# Designing a minibinder against RecX

The target is the regulatory protein RecX from Gammaproteobacteria: MNKDLSDIRQRALGLLARREHSARELITKLIMRDYDEATVQSVVATLAKEGLQSDDRFAEGYIHGRIEKGYGPVRIKQELRGHGINDDLIYFHLDMHAPEWEMRAIRAREKRFGKKIPQDFNDKAKQMRFLQQRGFSGEQMRKIFGTSD

The starting minibinder is: MSAIERFLQRLYIRLRVVYIYFRERDGSPSPASIARFLEMLARALVNLFSDNDFDDDDDLDDLDDLDDA

In silico complex, binder last:
Amino acid sequence: MNKDLSDIRQRALGLLARREHSARELITKLIMRDYDEATVQSVVATLAKEGLQSDDRFAEGYIHGRIEKGYGPVRIKQELRGHGINDDLIYFHLDMHAPEWEMRAIRAREKRFGKKIPQDFNDKAKQMRFLQQRGFSGEQMRKIFGTSD
Amino acid sequence: MSAIERFLQRLYIRLRVVYIYFRERDGSPSPASIARFLEMLARALVNLFSDNDFDDDDDLDDLDDLDDA
Repeated sequence: MNKDLSDIRQRALGLLARREHSARELITKLIMRDYDEATVQSVVATLAKEGLQSDDRFAEGYIHGRIEKGYGPVRIKQELRGHGINDDLIYFHLDMHAPEWEMRAIRAREKRFGKKIPQDFNDKAKQMRFLQQRGFSGEQMRKIFGTSD
Repeated sequence: MSAIERFLQRLYIRLRVVYIYFRERDGSPSPASIARFLEMLARALVNLFSDNDFDDDDDLDDLDDLDDA
């Protein structure tokens, strides 16, 4: 009767067995297999109702892993939006203004450049660009670069 | 949620997905199909343990491996 439903579900379960996926990522991969988009969306919604797929779990785990890899909240938020995570869920799991981000920026700088403070303007600029690319805001970098003179 | 609680939740969900995947396959279990599920389970555990859970490798390669006839 509806062999596409069963096949789509089997492929989706195989992907989820490897790691968590957002609903958007899962749908995108399955549509690339030339399955009907409405059918794919229905299967993914059913998997979410069963708790086998969860944007909530995806977002929480994603944030944790990106923090451990030294990324800041601006970039993490951008990446979560790219995965189709709605803003309410992003802000529930990601506090953009948590004071811990200053410490995380310090650790990310030290991991990349060592414990020595920047020695001149060019070095300071280089380190600022790195941390901006990692997704830290100017506010979060203020203790590192703002008043160290 | 604590780091241990997060890991156990991810482990539980991954095991549940692998189990349902195996349970819902058409056809009879065979030694080859059981070996494939054990390899899938082992790979899932390695991914969890190596902290590559969320931004590793292109899953298109994974789909091709699973779909090869």

Every structure and binding outcome here is a computed prediction, and none has been measured.

## The acidic loop and target R19

Introduce D56Q into the binder and what you get is no real shift in predicted binding. Binder D56 sits in an acidic loop and forms a salt bridge with target R19. With neutral glutamine, the pose shifts and a backbone hydrogen bond to that arginine appears instead, perhaps compensating. The starting design remains the parent sequence, the best so far, on which the next candidate is built.

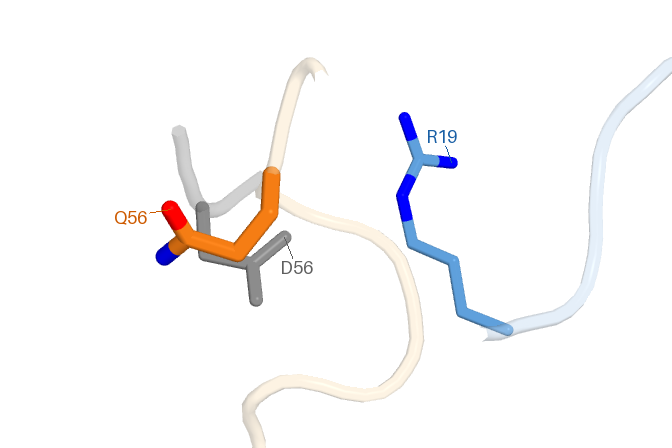
D56Q beside target R19, with the old side chain in gray, the new one in orange and the target in blue. Here and below, any dashes link polar atoms that lie close in one sampled model; the text counts only contacts that most of the models share.

In silico, the D56Q+D59L candidate's affinity is on par with the parent sequence. This time binder Q56 has no lasting contact with the target, and neither aspartate nor leucine has one at loop position 59. The salt bridge to target R19 thus appears dispensable here. Neither swap is kept.

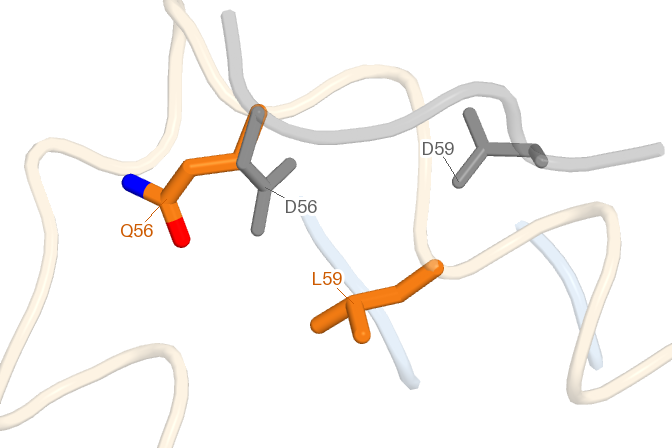
D56Q+D59L, with the old binder laid onto the new pose.

## Helix 1

As far as binding the target goes, V17I+Y21L is predicted to be neutral, and the pair is set aside. Binder I17 rests against target L13, L16, A17 and L52 just as valine does, so this hydrophobic patch seems to accept either branched side chain. Binder L21 still meets target Q10 and L13, but lacks tyrosine's contact with target G14 and its backbone hydrogen bond to Q10.

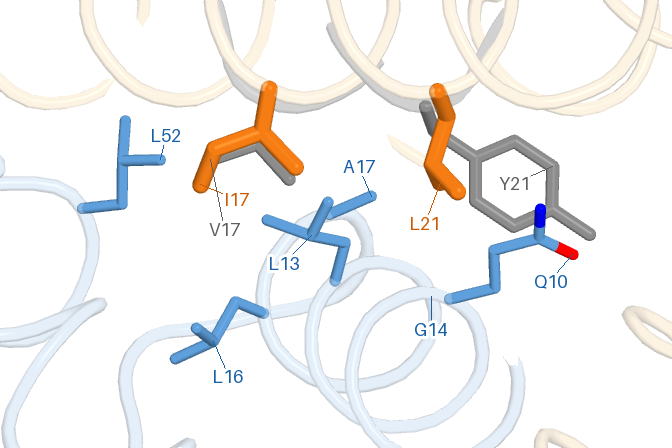
V17I+Y21L among target Q10, L13, G14, L16, A17 and L52.

Relative to the parent sequence, F7K seems to favor complex formation in the prediction. Neither side chain at this helix 1 position steadily touches the target, so the effect is probably indirect. The pose shifts: binder R10 gains a salt bridge to target E60, though it also lies against the like-charged target R57, and binder R43 leaves target R18, possibly easing repulsion. F7K is carried forward into the parent sequence.

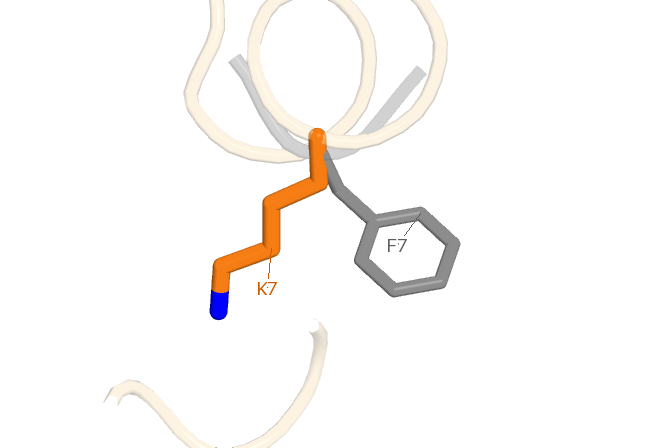
Close-up of F7K on the binder.

R16K weakens predicted binding and is dropped. Binder R16, on helix 1, donates a hydrogen bond to the backbone of target E50. Lysine instead leans on target L52, and the pose moves. Since the charge is unchanged, arginine's reach and hydrogen-bonding geometry are likely what count.

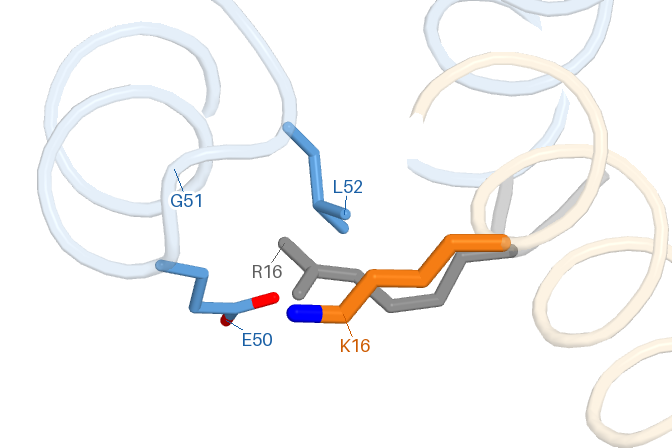
R16K with target E50, G51 and L52.

## Contacts from helix 1, the loops and helix 3

The modelled complex with the R6K+D61G candidate holds about as tightly as that of the parent sequence, which stays unchanged. On helix 1, lysine preserves arginine's salt bridge to target E60. In the loop, glycine gives up the bridge to target K29, while binder D62 gains one to target R33 that may offset the loss.

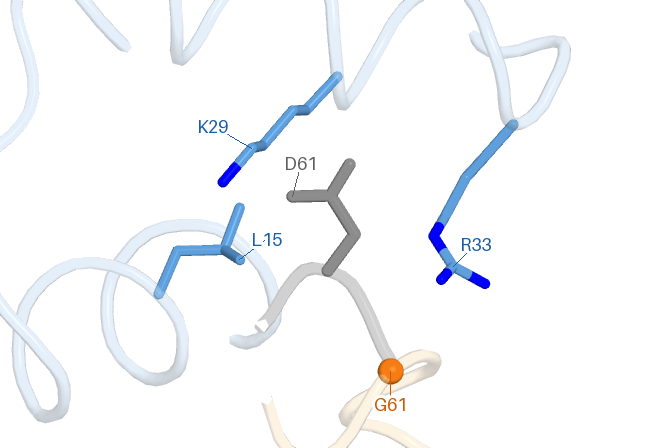
D61G with target L15, K29 and R33.

Introduce D55E+L63M and what you get is a decline in predicted binding. Binder D55 lies against target K69, whereas the longer glutamate reaches target Y62 and pairs with target R66. On helix 3, methionine loses leucine's packing against target G14 and R18. That loss may outweigh the new salt bridge, but the two swaps cannot be separated here, and both are discarded.

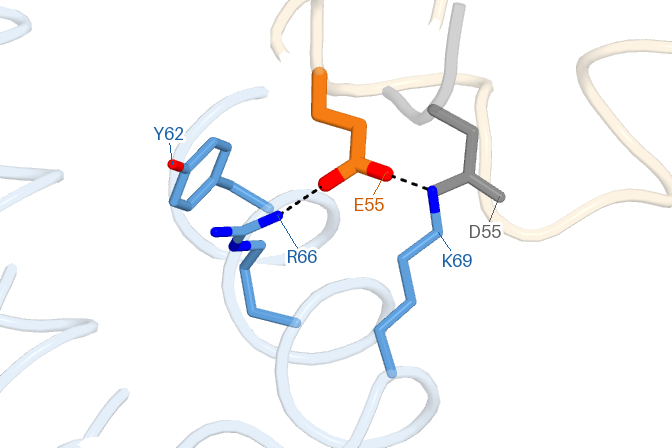
D55E with target Y62, R66 and K69, the old binder laid onto the new pose.

In silico, the R14N+Y21F candidate's affinity declines relative to the parent sequence. Binder R14 stretches from helix 1 across target A17 and R19 and hydrogen-bonds to the backbone of target R18. The shorter asparagine offers only a hydrogen bond to the backbone of target A17, in a shifted pose. Binder F21 retains tyrosine's contacts, which makes R14N the likelier cause. The pair is not kept.

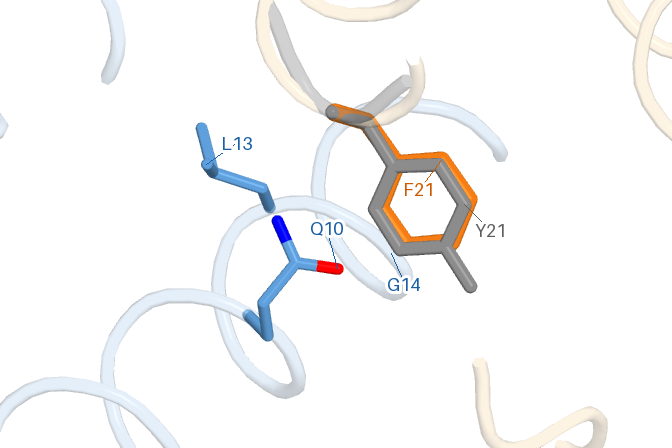
Y21F with target Q10, L13 and G14.

For binding the target, R25Q+N52H is computed to be detrimental, so neither loop swap stays. Binder Q25 hydrogen-bonds to target Q10, which arginine only grazes, but histidine loses the hydrogen bond from binder N52 to target K69. Elsewhere, the salt bridge between binder R6 and target E60 disappears. Either swap could be responsible.

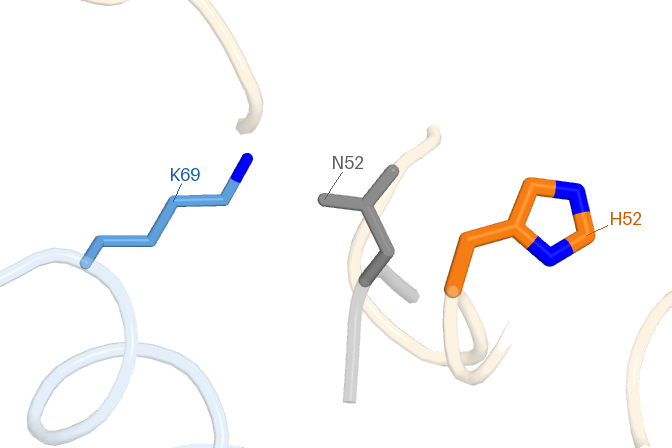
N52H beside target K69.

## Around target A17 and R18

Relative to the parent sequence, R14H+Y21I is predicted to strongly disfavor complex formation, and it is discarded. Binder H14 only brushes target L16 through R19, without arginine's hydrogen bond, and binder I21 keeps just the contact with target L13. The pose shifts, and F37, M40 and A44 on binder helix 2 lose their hold on target A17 and R18. Loosening two helix 1 anchors at once may explain the size of the drop.

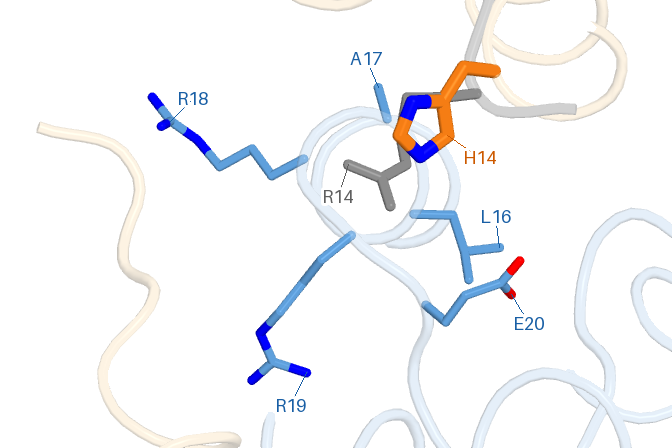
R14H with target L16, A17, R18, R19 and E20.

R14Q weakens modelled binding and is not kept. Glutamine hydrogen-bonds to the backbone of target A17 and R18, yet lacks arginine's packing against target A17 and R19, and the pose changes. This single swap suggests that hydrogen bonds alone are not enough at binder position 14, and that arginine's length or charge matters too.

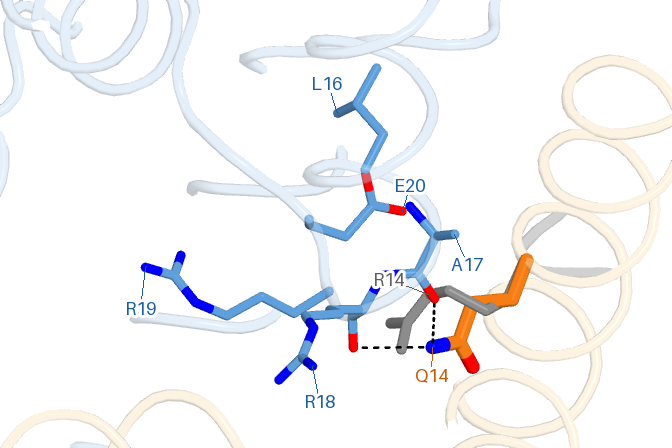
R14Q with target L16, A17, R18, R19 and E20.

The L41E candidate is expected to bind less tightly than the parent sequence, so leucine stays. Binder L41, on helix 2, hardly reaches target A17, while glutamate lies against target R18 and forms a salt bridge with it. However, binder M40 and A44 lose that same arginine, and binder V17 loses target L13. A new charge pair can apparently cost more in surrounding packing than it returns.

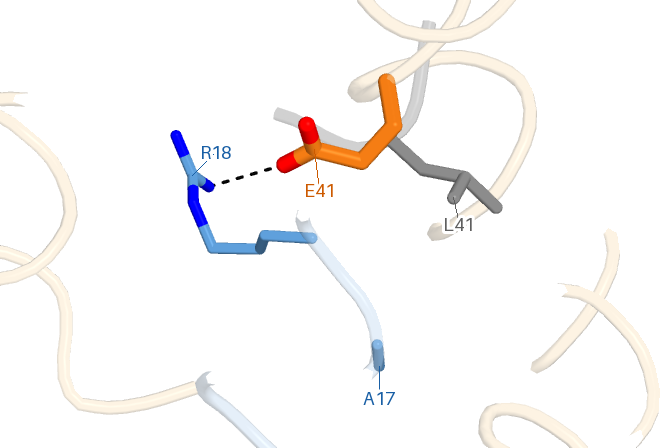
L41E beside target A17 and R18.

Introduce L63A and what you get is weaker predicted binding. On binder helix 3, leucine covers target G14 and R18, whereas alanine makes no persistent contact. Methionine also loses these contacts in the earlier paired swap, so leucine's shape, beyond its hydrophobicity, seems to suit this spot. The parent sequence retains L63.

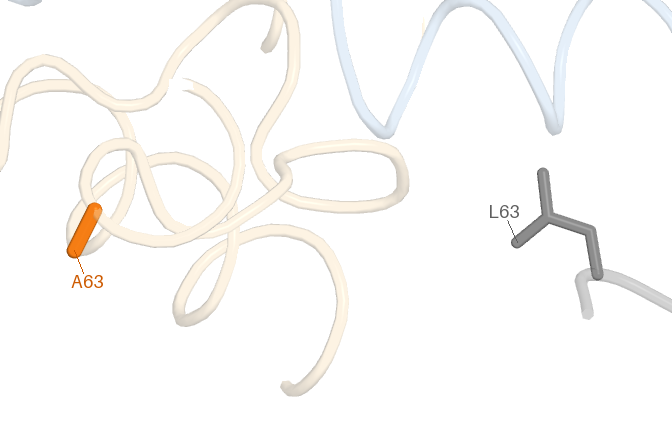
L63A, with the old binder laid onto the new pose.

In silico, the M40F candidate's affinity falls below that of the parent sequence. Methionine on helix 2 rests on target R18, and phenylalanine touches target A17 as well. Meanwhile, binder F37 comes off target A17 and binder A44 comes off target R18. The rigid ring may crowd out its neighbors, and the swap is dropped.

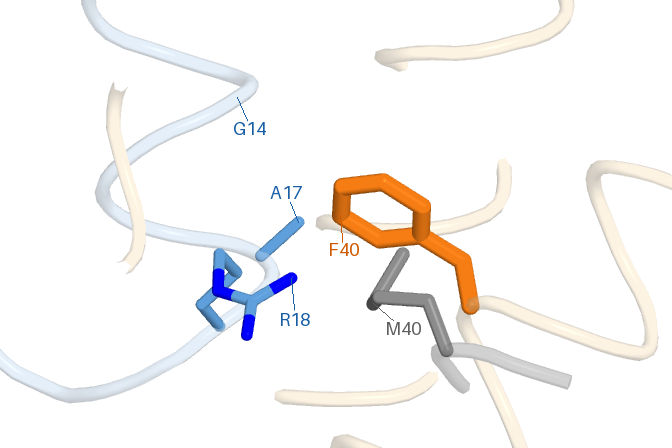
M40F with target G14, A17 and R18, the old binder laid onto the new pose.

## Helix 1 and the acidic loop

As far as predicted binding goes, E24Y+F54R is detrimental. On helix 1, tyrosine gives up the salt bridge to target R9 and merely skims target Q10. In the loop, binder F54 nestles against target R19, F58 and Y62, whereas arginine makes only a glancing contact with target E68. The pose shifts, and either the lost charge pair or the lost aromatic packing could explain the result. Neither swap is kept.

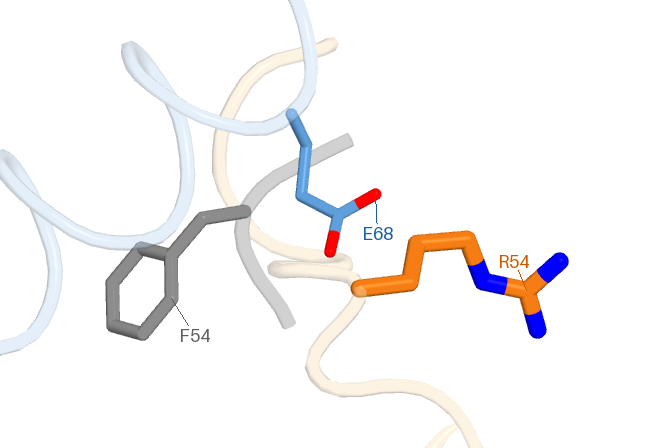
F54R with target E68, the old binder laid onto the new pose.

Relative to the parent sequence, Y21F+D53E seems to favor formation of the modelled complex. Binder F21 keeps the packing against target Q10, L13 and G14 and the backbone hydrogen bond to Q10, so those contacts do not need tyrosine's hydroxyl. Loop residue E53 lies against target R19, as aspartate does. The contacts do not explain the gain, and neither swap can be credited alone. Both join F7K in the parent sequence.

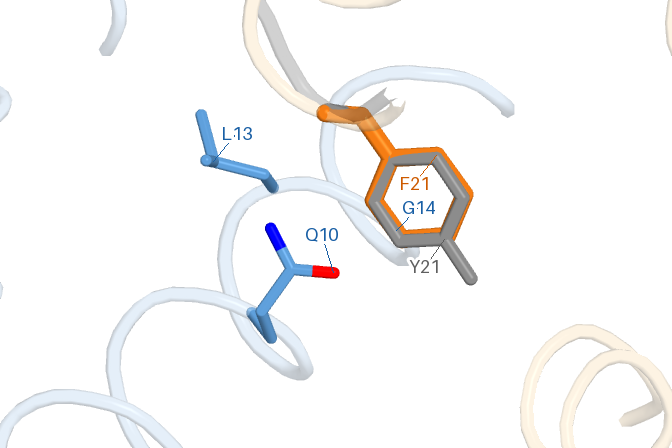
Y21F with target Q10, L13 and G14.

R14Q, now made in this updated parent sequence, weakens predicted binding and is dropped. Glutamine hydrogen-bonds to the backbone of target A17 but loses arginine's packing and its bond to the backbone of target R18. Binder R10 also loses its salt bridge to target E60. The same result in two backgrounds strengthens the case for arginine at position 14.

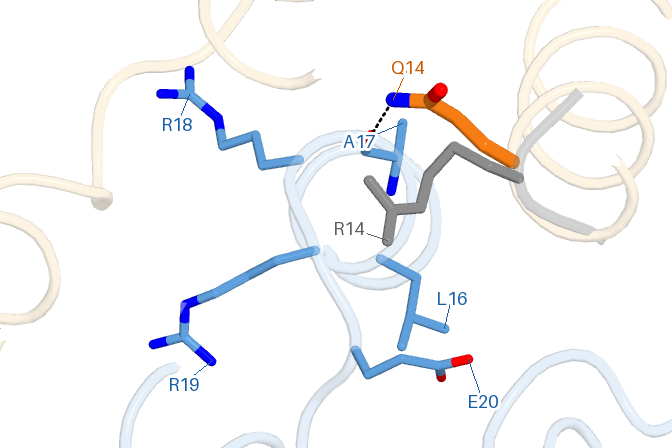
R14Q among target L16, A17, R18, R19 and E20.

## The whole interface

The best design overall carries F7K+Y21F+D53E. It is predicted to bind far better than the starting design, and its interface is modelled with confidence.

Its sequence is: MSAIERKLQRLYIRLRVVYIFFRERDGSPSPASIARFLEMLARALVNLFSDNEFDDDDDLDDLDDLDDA

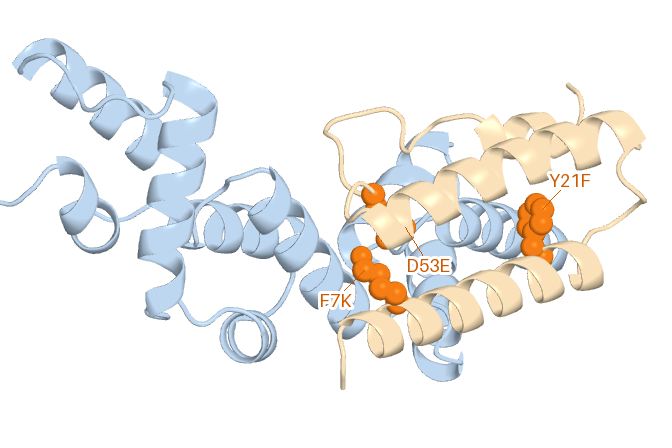
The final complex, with the target in pale blue, the binder in pale orange and the F7K, Y21F and D53E side chains as orange spheres.

The predictions favor a binder whose helix 1 lays hydrophobic side chains, V17, I20 and F21, over the patch formed by target L13, G14, L16, A17 and L52. Arginine is preferred at binder positions 14 and 16, where it reaches the target backbone. Complementary charges flank this core, with binder R6 and R10 facing target E60 and binder E24 facing target R9. Lysine is favored over phenylalanine at position 7, despite having no steady contact.

Beyond helix 1, the predictions favor keeping binder F37, M40, A44 and L63 fitted around target A17 and R18. In the loop, they point to an aromatic F54 against target F58 and Y62, a hydrogen-bonding N52 by target K69, and acidic residues toward target R19, R66 and K69, although this evidence comes mostly from paired swaps.

What they disfavor is shortening either anchoring arginine, trimming binder L63, or adding a ring at position 40 or an acid at position 41 at the expense of the packing around target R18.